# Recognition of an Alistipes DUF6908 protein by a nanobody

The target was a DUF6908 domain-containing protein from Alistipes, and the sequence used may represent a single domain of it. The binder was a 125-residue nanobody.

Target sequence: MKSLDRRAAETLRALAAFRKTDIGCPDDPSLAVRFEIAGRTEGYTLLALTHFEPIDGRRLRAPEMHFAYVGRTGRFIPIHYRNDLLEIDSYSVIPATDSLRLRDAALQEVHLRHATRWLHRLGRHLSLLR

Starting nanobody: QVQLQESGGGLVQAGGSLRLSCAASGGTISRYFMGWFRQAPGKEREFVAASRANSDKTYYADSVRGRFTISRDNAKNTVYLEMNSLKPEDTAVYYCAAVSPEDILGLFPDDFDFWGQGTQVTVSS

The site combined an arginine-rich helical stretch, from Arg113 to Arg124, with strands and loops bearing nonpolar residues (Ile55, Pro63, Leu85, Leu86) and acidic ones (Asp56, Glu87). The nanobody met it with CDR3, CDR2 and parts of CDR1 and the framework. Numbering runs sequentially along each chain and follows no antibody scheme.

All structures and binding effects here were computed, and however reasonable they look, none was measured. Each variant was made from, and compared with, the best design up to that point, called the baseline.

## 1. Gly106 to Leu

Gly106, in the binder's CDR3, lay in light contact with the target's Ala62, Asn83 and Leu85. Leucine brought a large predicted loss, and the complex could no longer be modelled with confidence. There was probably no room for its side chain, although the loop may also have needed a backbone shape peculiar to glycine.

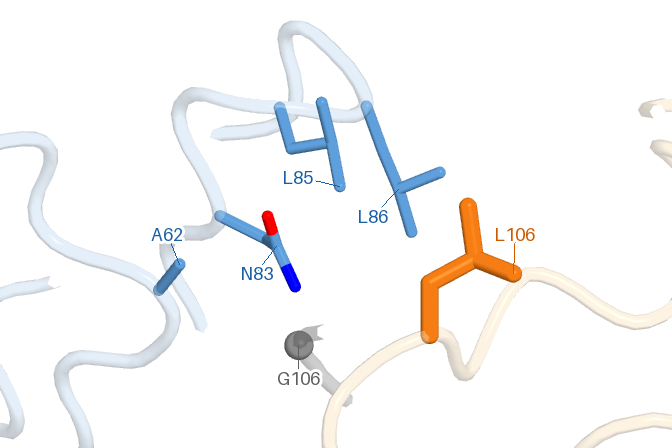
Gly106 to Leu beside Ala62, Asn83, Leu85 and Leu86, with the old residue gray, the new one orange and the target's residues blue. Only one of the repeated predictions is pictured each time, with dashes for its possible hydrogen bonds; the text counts only contacts that most of the models share.

## 2. Phe108 to Gly

The ring of the binder's Phe108, in CDR3, rested against the target's Ser30, His51, Pro63 and Arg121. Removing it left predicted binding essentially unchanged, and the baseline was kept. Glycine only grazed Ser30. The contacts did not explain this tolerance, which suggested that a well-surrounded side chain need not contribute much overall.

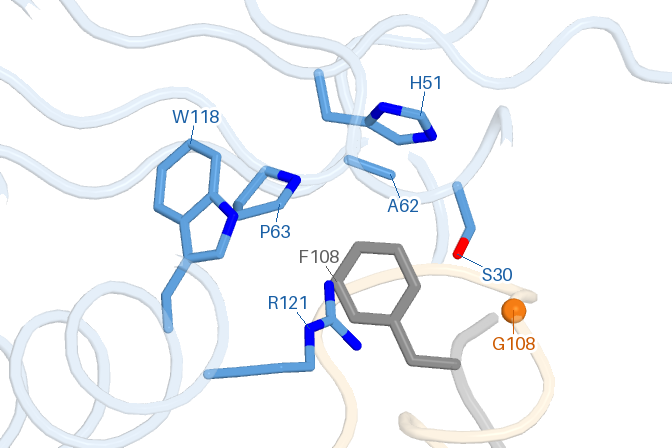
Phe108 to Gly among the target's Ser30, His51, Pro63, Trp118 and Arg121.

## 3. Tyr59 to Met

In CDR2, the binder's Tyr59 packed against the target's Ile55, Leu60 and Leu85 and hydrogen-bonded to the Leu85 backbone. The mutation gave a predicted gain and became the baseline. Methionine kept only the packing on Ile55 and Leu85, while the binder's Asp62 settled against the target's Pro54. A flexible nonpolar chain may have suited this patch, but the contacts showed no clear advantage.

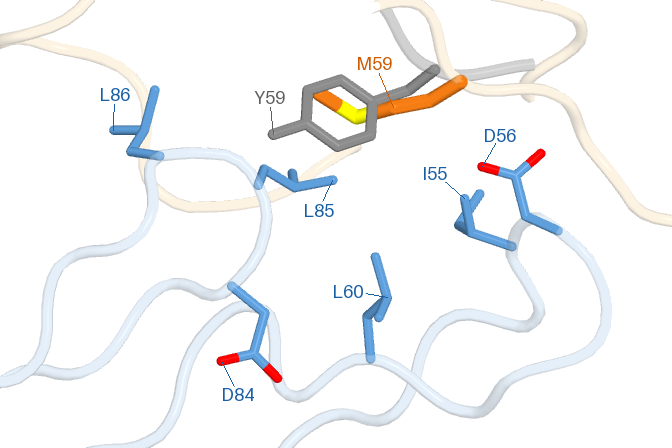
Tyr59 to Met near the target's Ile55, Asp56, Leu60, Leu85 and Leu86.

## 4. Asp111 to Ser

The binder's Asp111, in CDR3, formed a salt bridge with the target's Arg117. With serine there was no appreciable predicted change, so aspartate stayed. Serine hardly reached Arg117, but the binder's Asp113 took over the bridge, and its Arg65 paired with the target's Asp56. These pairings may have offset both the missing charge and some packing lost at the target's Pro54 and Pro63.

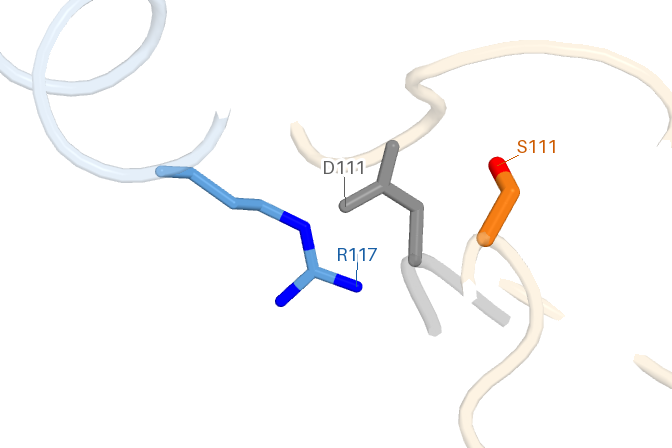
Asp111 to Ser opposite the target's Arg117.

## 5. Arg52 to Leu

Arg52, in the binder's CDR2, made a salt bridge with the target's Glu87, packed on Leu86 and hydrogen-bonded to that residue's backbone. A large predicted loss followed, with no dependable model of the complex. Leucine could offer nonpolar contact but neither a charge nor a side-chain hydrogen bond, which this acidic edge of the site probably required.

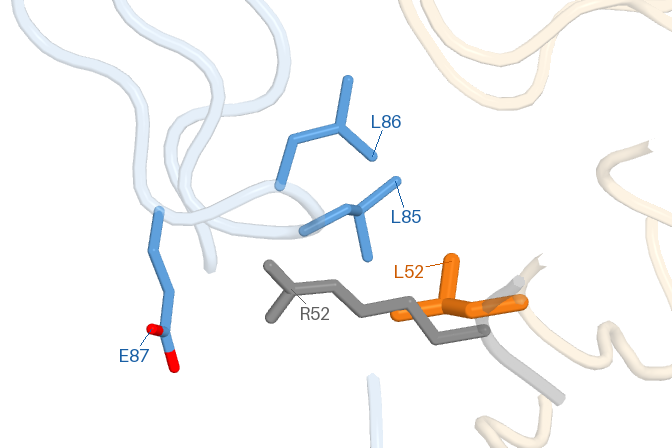
Arg52 to Leu beside the target's Leu85, Leu86 and Glu87.

## 6. Met59 to Trp

The binder's Met59 lay against the target's Ile55 and Leu85. Tryptophan caused a large predicted loss and left the binding arrangement uncertain. Since tyrosine had fitted here, aromatic character was unlikely to be the obstacle. More probably, the fused rings were too broad for the space.

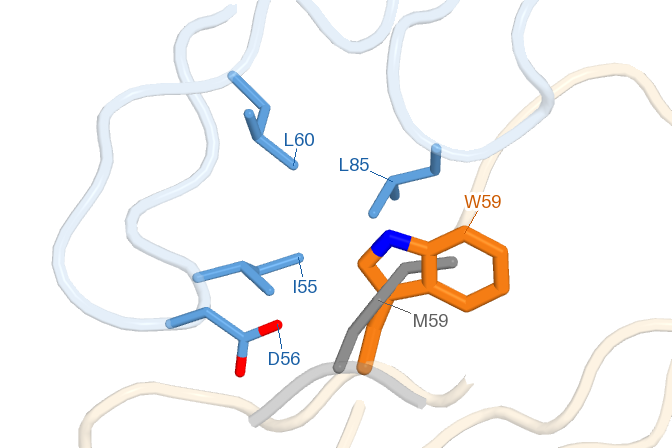
Met59 to Trp near the target's Ile55, Asp56, Leu60 and Leu85.

## 7. Leu105 to Met

Leu105, in the binder's CDR3, nestled among the target's Pro63, His114 and Trp118, and its backbone hydrogen-bonded to Asn83. Despite the similar chemistry of methionine, the predicted loss was large, and no reliable placement emerged. The pocket may have selected for the compact, forked end of leucine over a longer, unbranched chain.

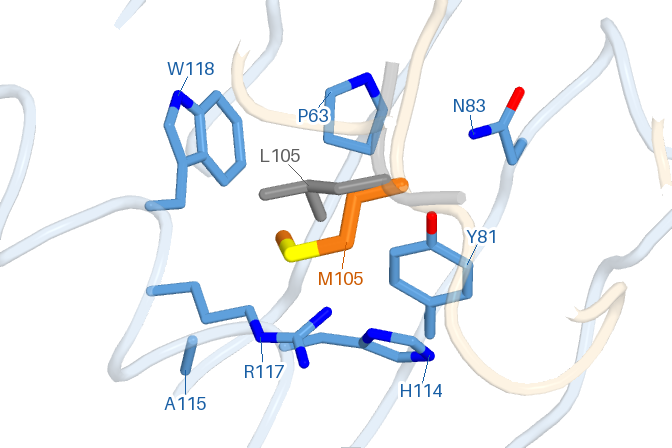
Leu105 to Met amid the target's Pro63, Tyr81, Asn83, His114, Arg117 and Trp118.

## 8. Ile104 to Leu

The binder's Ile104, in CDR3, packed on the target's Leu86 and made a backbone hydrogen bond to Tyr81. Its isomer produced a predicted gain and was carried forward alongside Met59. Leucine kept these interactions and also reached the target's Leu85. Moving the branch one carbon farther from the backbone apparently let it cover more of the nonpolar surface.

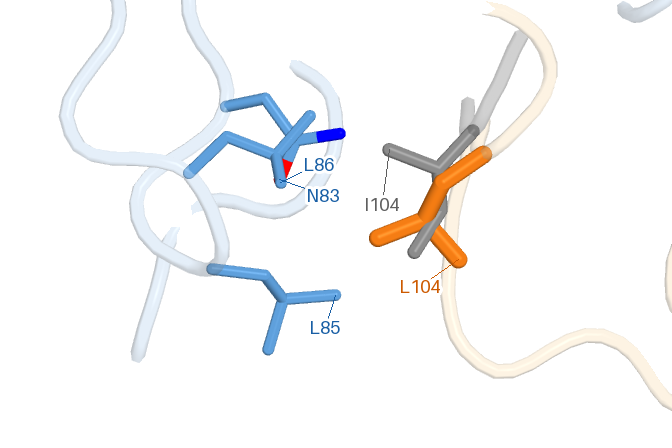
Ile104 to Leu beside the target's Asn83, Leu85 and Leu86.

## 9. Phe108 to Leu

The binder's Phe108 still contacted the target's Ser30, His51, Pro63 and Arg121. This mutation ended in a large predicted loss. Leucine retained only Ser30, the binder's Leu105 left the target's Pro63, and the bridge from its Asp111 to the target's Arg117 broke. Because glycine had been tolerated, the missing ring could not be the whole explanation. Leucine may instead have disturbed the surrounding loop.

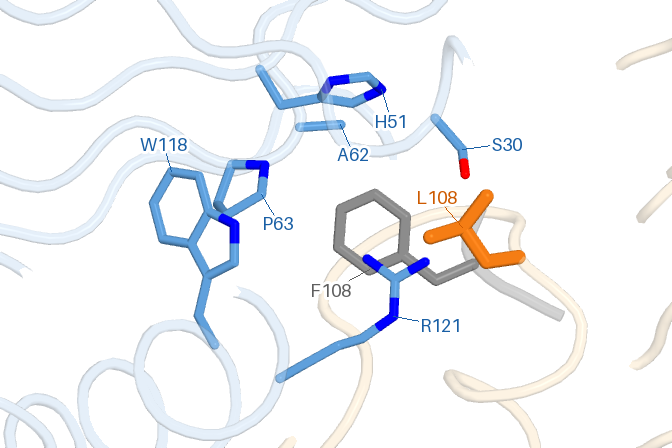
Leu in place of Phe108, shown with the target's Ser30, His51, Pro63, Trp118 and Arg121.

## 10. Pro101 to Val

Pro101, early in the binder's CDR3, only brushed the target's Leu86. Valine led to a large predicted loss, without a trustworthy bound structure. So slight a contact could hardly account for this. Proline restricts the backbone, and it may have held the following residues in position.

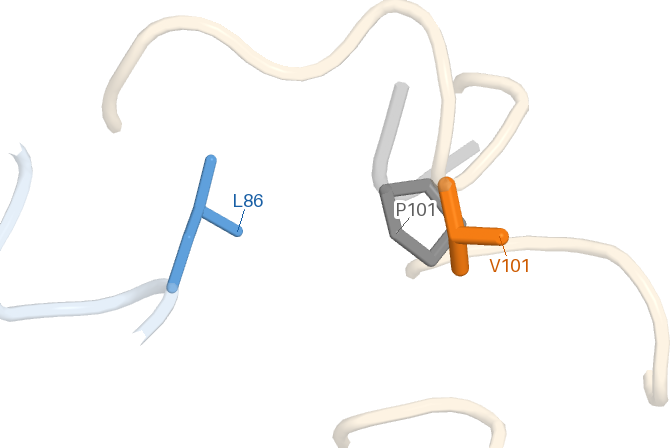
Pro101 to Val near the target's Leu86.

## 11. Glu102 to Ser

The binder's Glu102, in CDR3, made only glancing contact with the target's His114. The predicted result was a large loss. Serine's backbone hydrogen-bonded to His114, and new contacts appeared elsewhere, but the binder's Phe108 left the target's Pro63, and its Asp113 displaced Asp111 as the partner of the target's Arg117. The contacts gave no clear cause, though removing negative charge near a basic helix may have mattered.

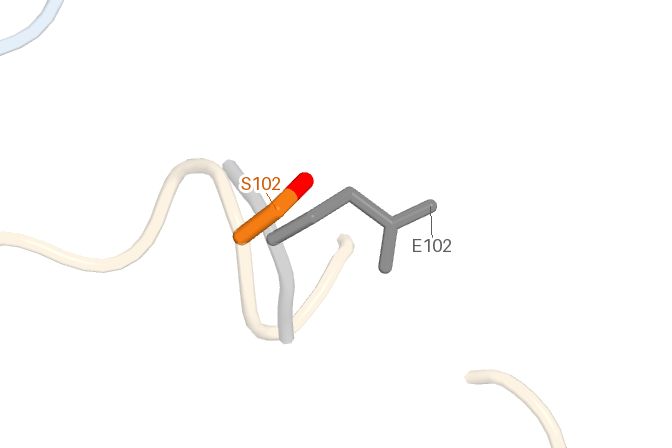
Glu102 to Ser, with no target residue near enough to be drawn.

## 12. Arg52 to Asn

In this baseline, the binder's Arg52 packed on the target's Leu86 and paired with Glu87. Asparagine incurred a large predicted loss. It hydrogen-bonded to the backbone of the target's Leu85, but the salt bridge vanished, and the binder's Phe108 and Asp111 also lost contacts. Taken with the leucine variant, this pointed to a need for arginine's reach and charge.

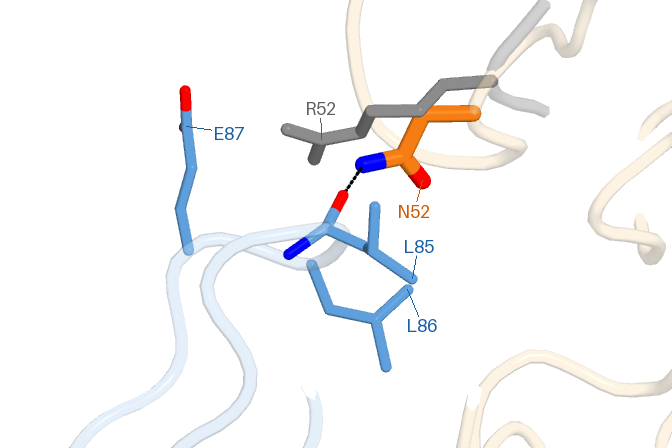
Arg52 to Asn beside the target's Leu85, Leu86 and Glu87.

## 13. Asp103 to Ser

The binder's Asp103, in CDR3, hydrogen-bonded through its backbone to the target's Arg117. Serine yielded a large predicted loss, and the nanobody could not be placed confidently. A backbone bond could in principle have survived, so the carboxylate was the likelier cause. In the starting design it had formed a salt bridge with the target's Arg113.

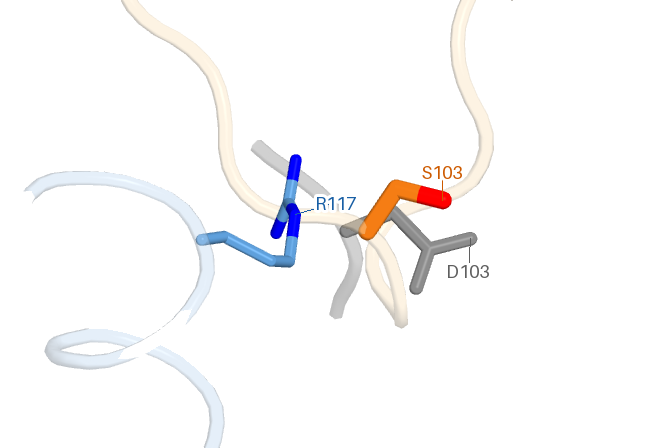
Asp103 to Ser near the target's Arg117, with the variant superimposed on the earlier design's pose.

## 14. Leu105 to Gly

Here the binder's Leu105 touched the target's Pro63, His114, Arg117 and Trp118, with its backbone bonded to Asn83. Deleting the side chain meant a large predicted loss and no credible model of binding. Glycine presumably left the pocket empty and loosened the loop. Together with the methionine variant, this suggested that both filling and shape counted.

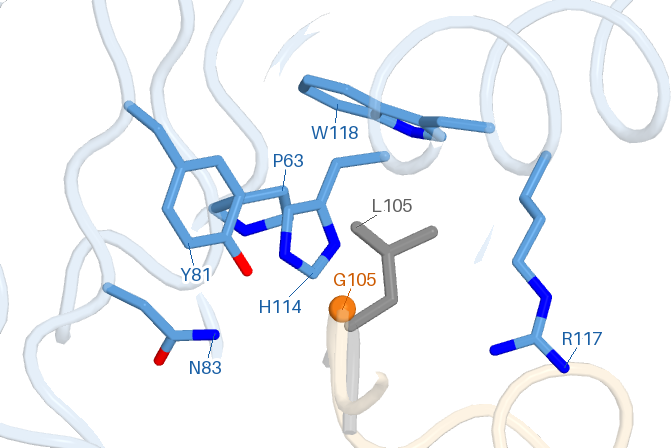
Leu105 to Gly amid the target's Pro63, Tyr81, Asn83, His114, Arg117 and Trp118.

## 15. Met59 to Ile

The binder's Met59 spanned the target's Ile55 and Leu85. Isoleucine registered a predicted loss, milder than that of tryptophan. It packed only on Leu85. The binder's neighbouring Tyr60 lost its backbone hydrogen bonding to the target's Asp56, and its Asp62 came close to that like charge. Branching next to the backbone may have shifted this segment.

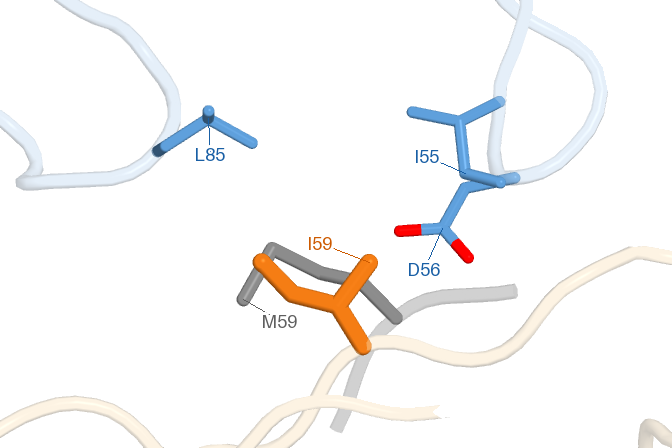
Met59 to Ile near the target's Ile55, Asp56 and Leu85.

## 16. Asp111 to Glu

The binder's Asp111 was paired with the target's Arg117. Lengthening it by one methylene gave a large predicted gain, and the variant became the baseline. Glutamate kept the bridge and also packed on the target's Arg121, as did the binder's Asp110, although its Leu105 lost contact with the target's Pro63. Since serine had been neutral, the benefit probably came from reaching both arginines rather than from charge alone.

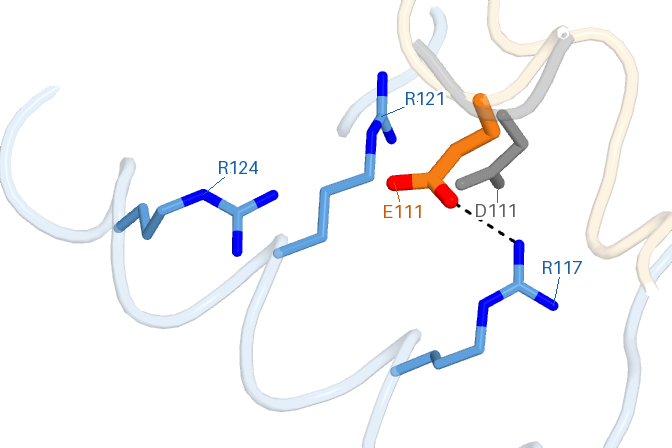
Asp111 to Glu facing the target's Arg117, Arg121 and Arg124.

## 17. Met59 to Tyr

This mutation returned the original residue to the binder's position 59, where methionine packed on the target's Ile55 and Leu85. Predicted binding stayed about level, and methionine was retained. Tyrosine recovered its contact with the target's Leu60 and its hydrogen bond to the Leu85 backbone. Methionine's earlier advantage therefore seemed to depend on the rest of the design.

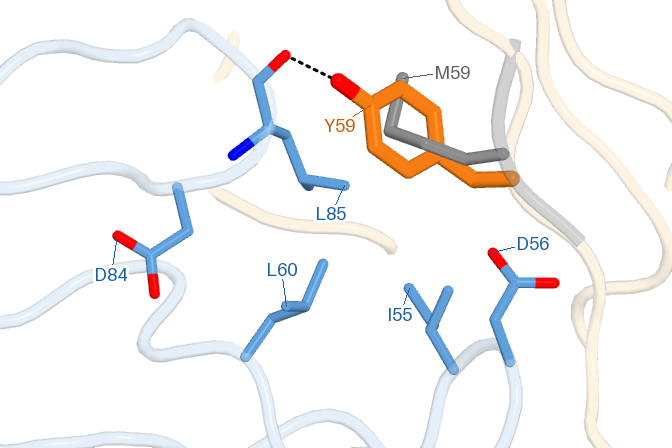
Met59 to Tyr near the target's Ile55, Asp56, Leu60, Asp84 and Leu85.

## The resulting design

The best design was variant 16, which carried Tyr59 to Met, Ile104 to Leu and Asp111 to Glu. It showed a large predicted gain over the starting nanobody, with a confidently modelled interface.

Final nanobody: QVQLQESGGGLVQAGGSLRLSCAASGGTISRYFMGWFRQAPGKEREFVAASRANSDKTMYADSVRGRFTISRDNAKNTVYLEMNSLKPEDTAVYYCAAVSPEDLLGLFPDEFDFWGQGTQVTVSS

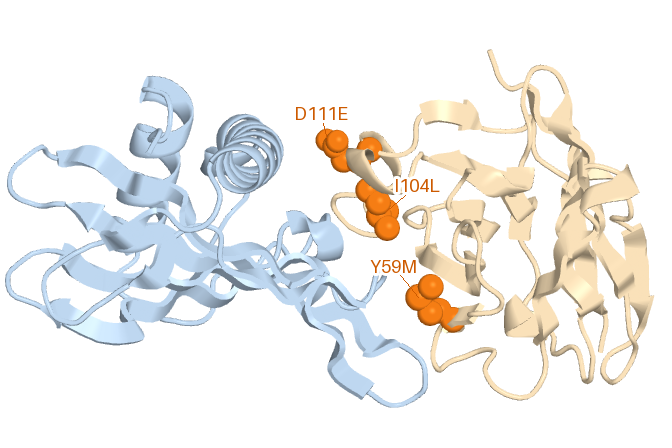
The whole final complex, with the target pale blue, the binder pale orange and the side chains that differ from the start as orange spheres.

## What the target wanted from a binder

The predictions favored a closely fitted nonpolar CDR3 flanked by acids. The binder's Leu104 covered the target's Leu85 and Leu86, and its Leu105 lay against Trp118 and Arg117. The binder's Pro101 and Gly106 probably shaped this loop. Facing the basic helix, the preferred binder residues were Glu102, Asp103 to pair with the target's Arg113, and Glu111 to reach its Arg117 and Arg121.

In CDR2, the predictions favored Arg52 opposite the target's Glu87, and methionine or tyrosine at 59 against its Ile55 and Leu85. The binder's Leu107 and the backbone of Tyr60 also lay in the interface but were not tested.

The binder changes to avoid, on these predictions, were removing the charge at 52, 102 or 103, adding bulk at 106, and putting valine at 101, methionine or glycine at 105, or tryptophan or isoleucine at 59. Position 108 accepted phenylalanine or glycine but not leucine, a reminder that visible contact was an imperfect guide to importance.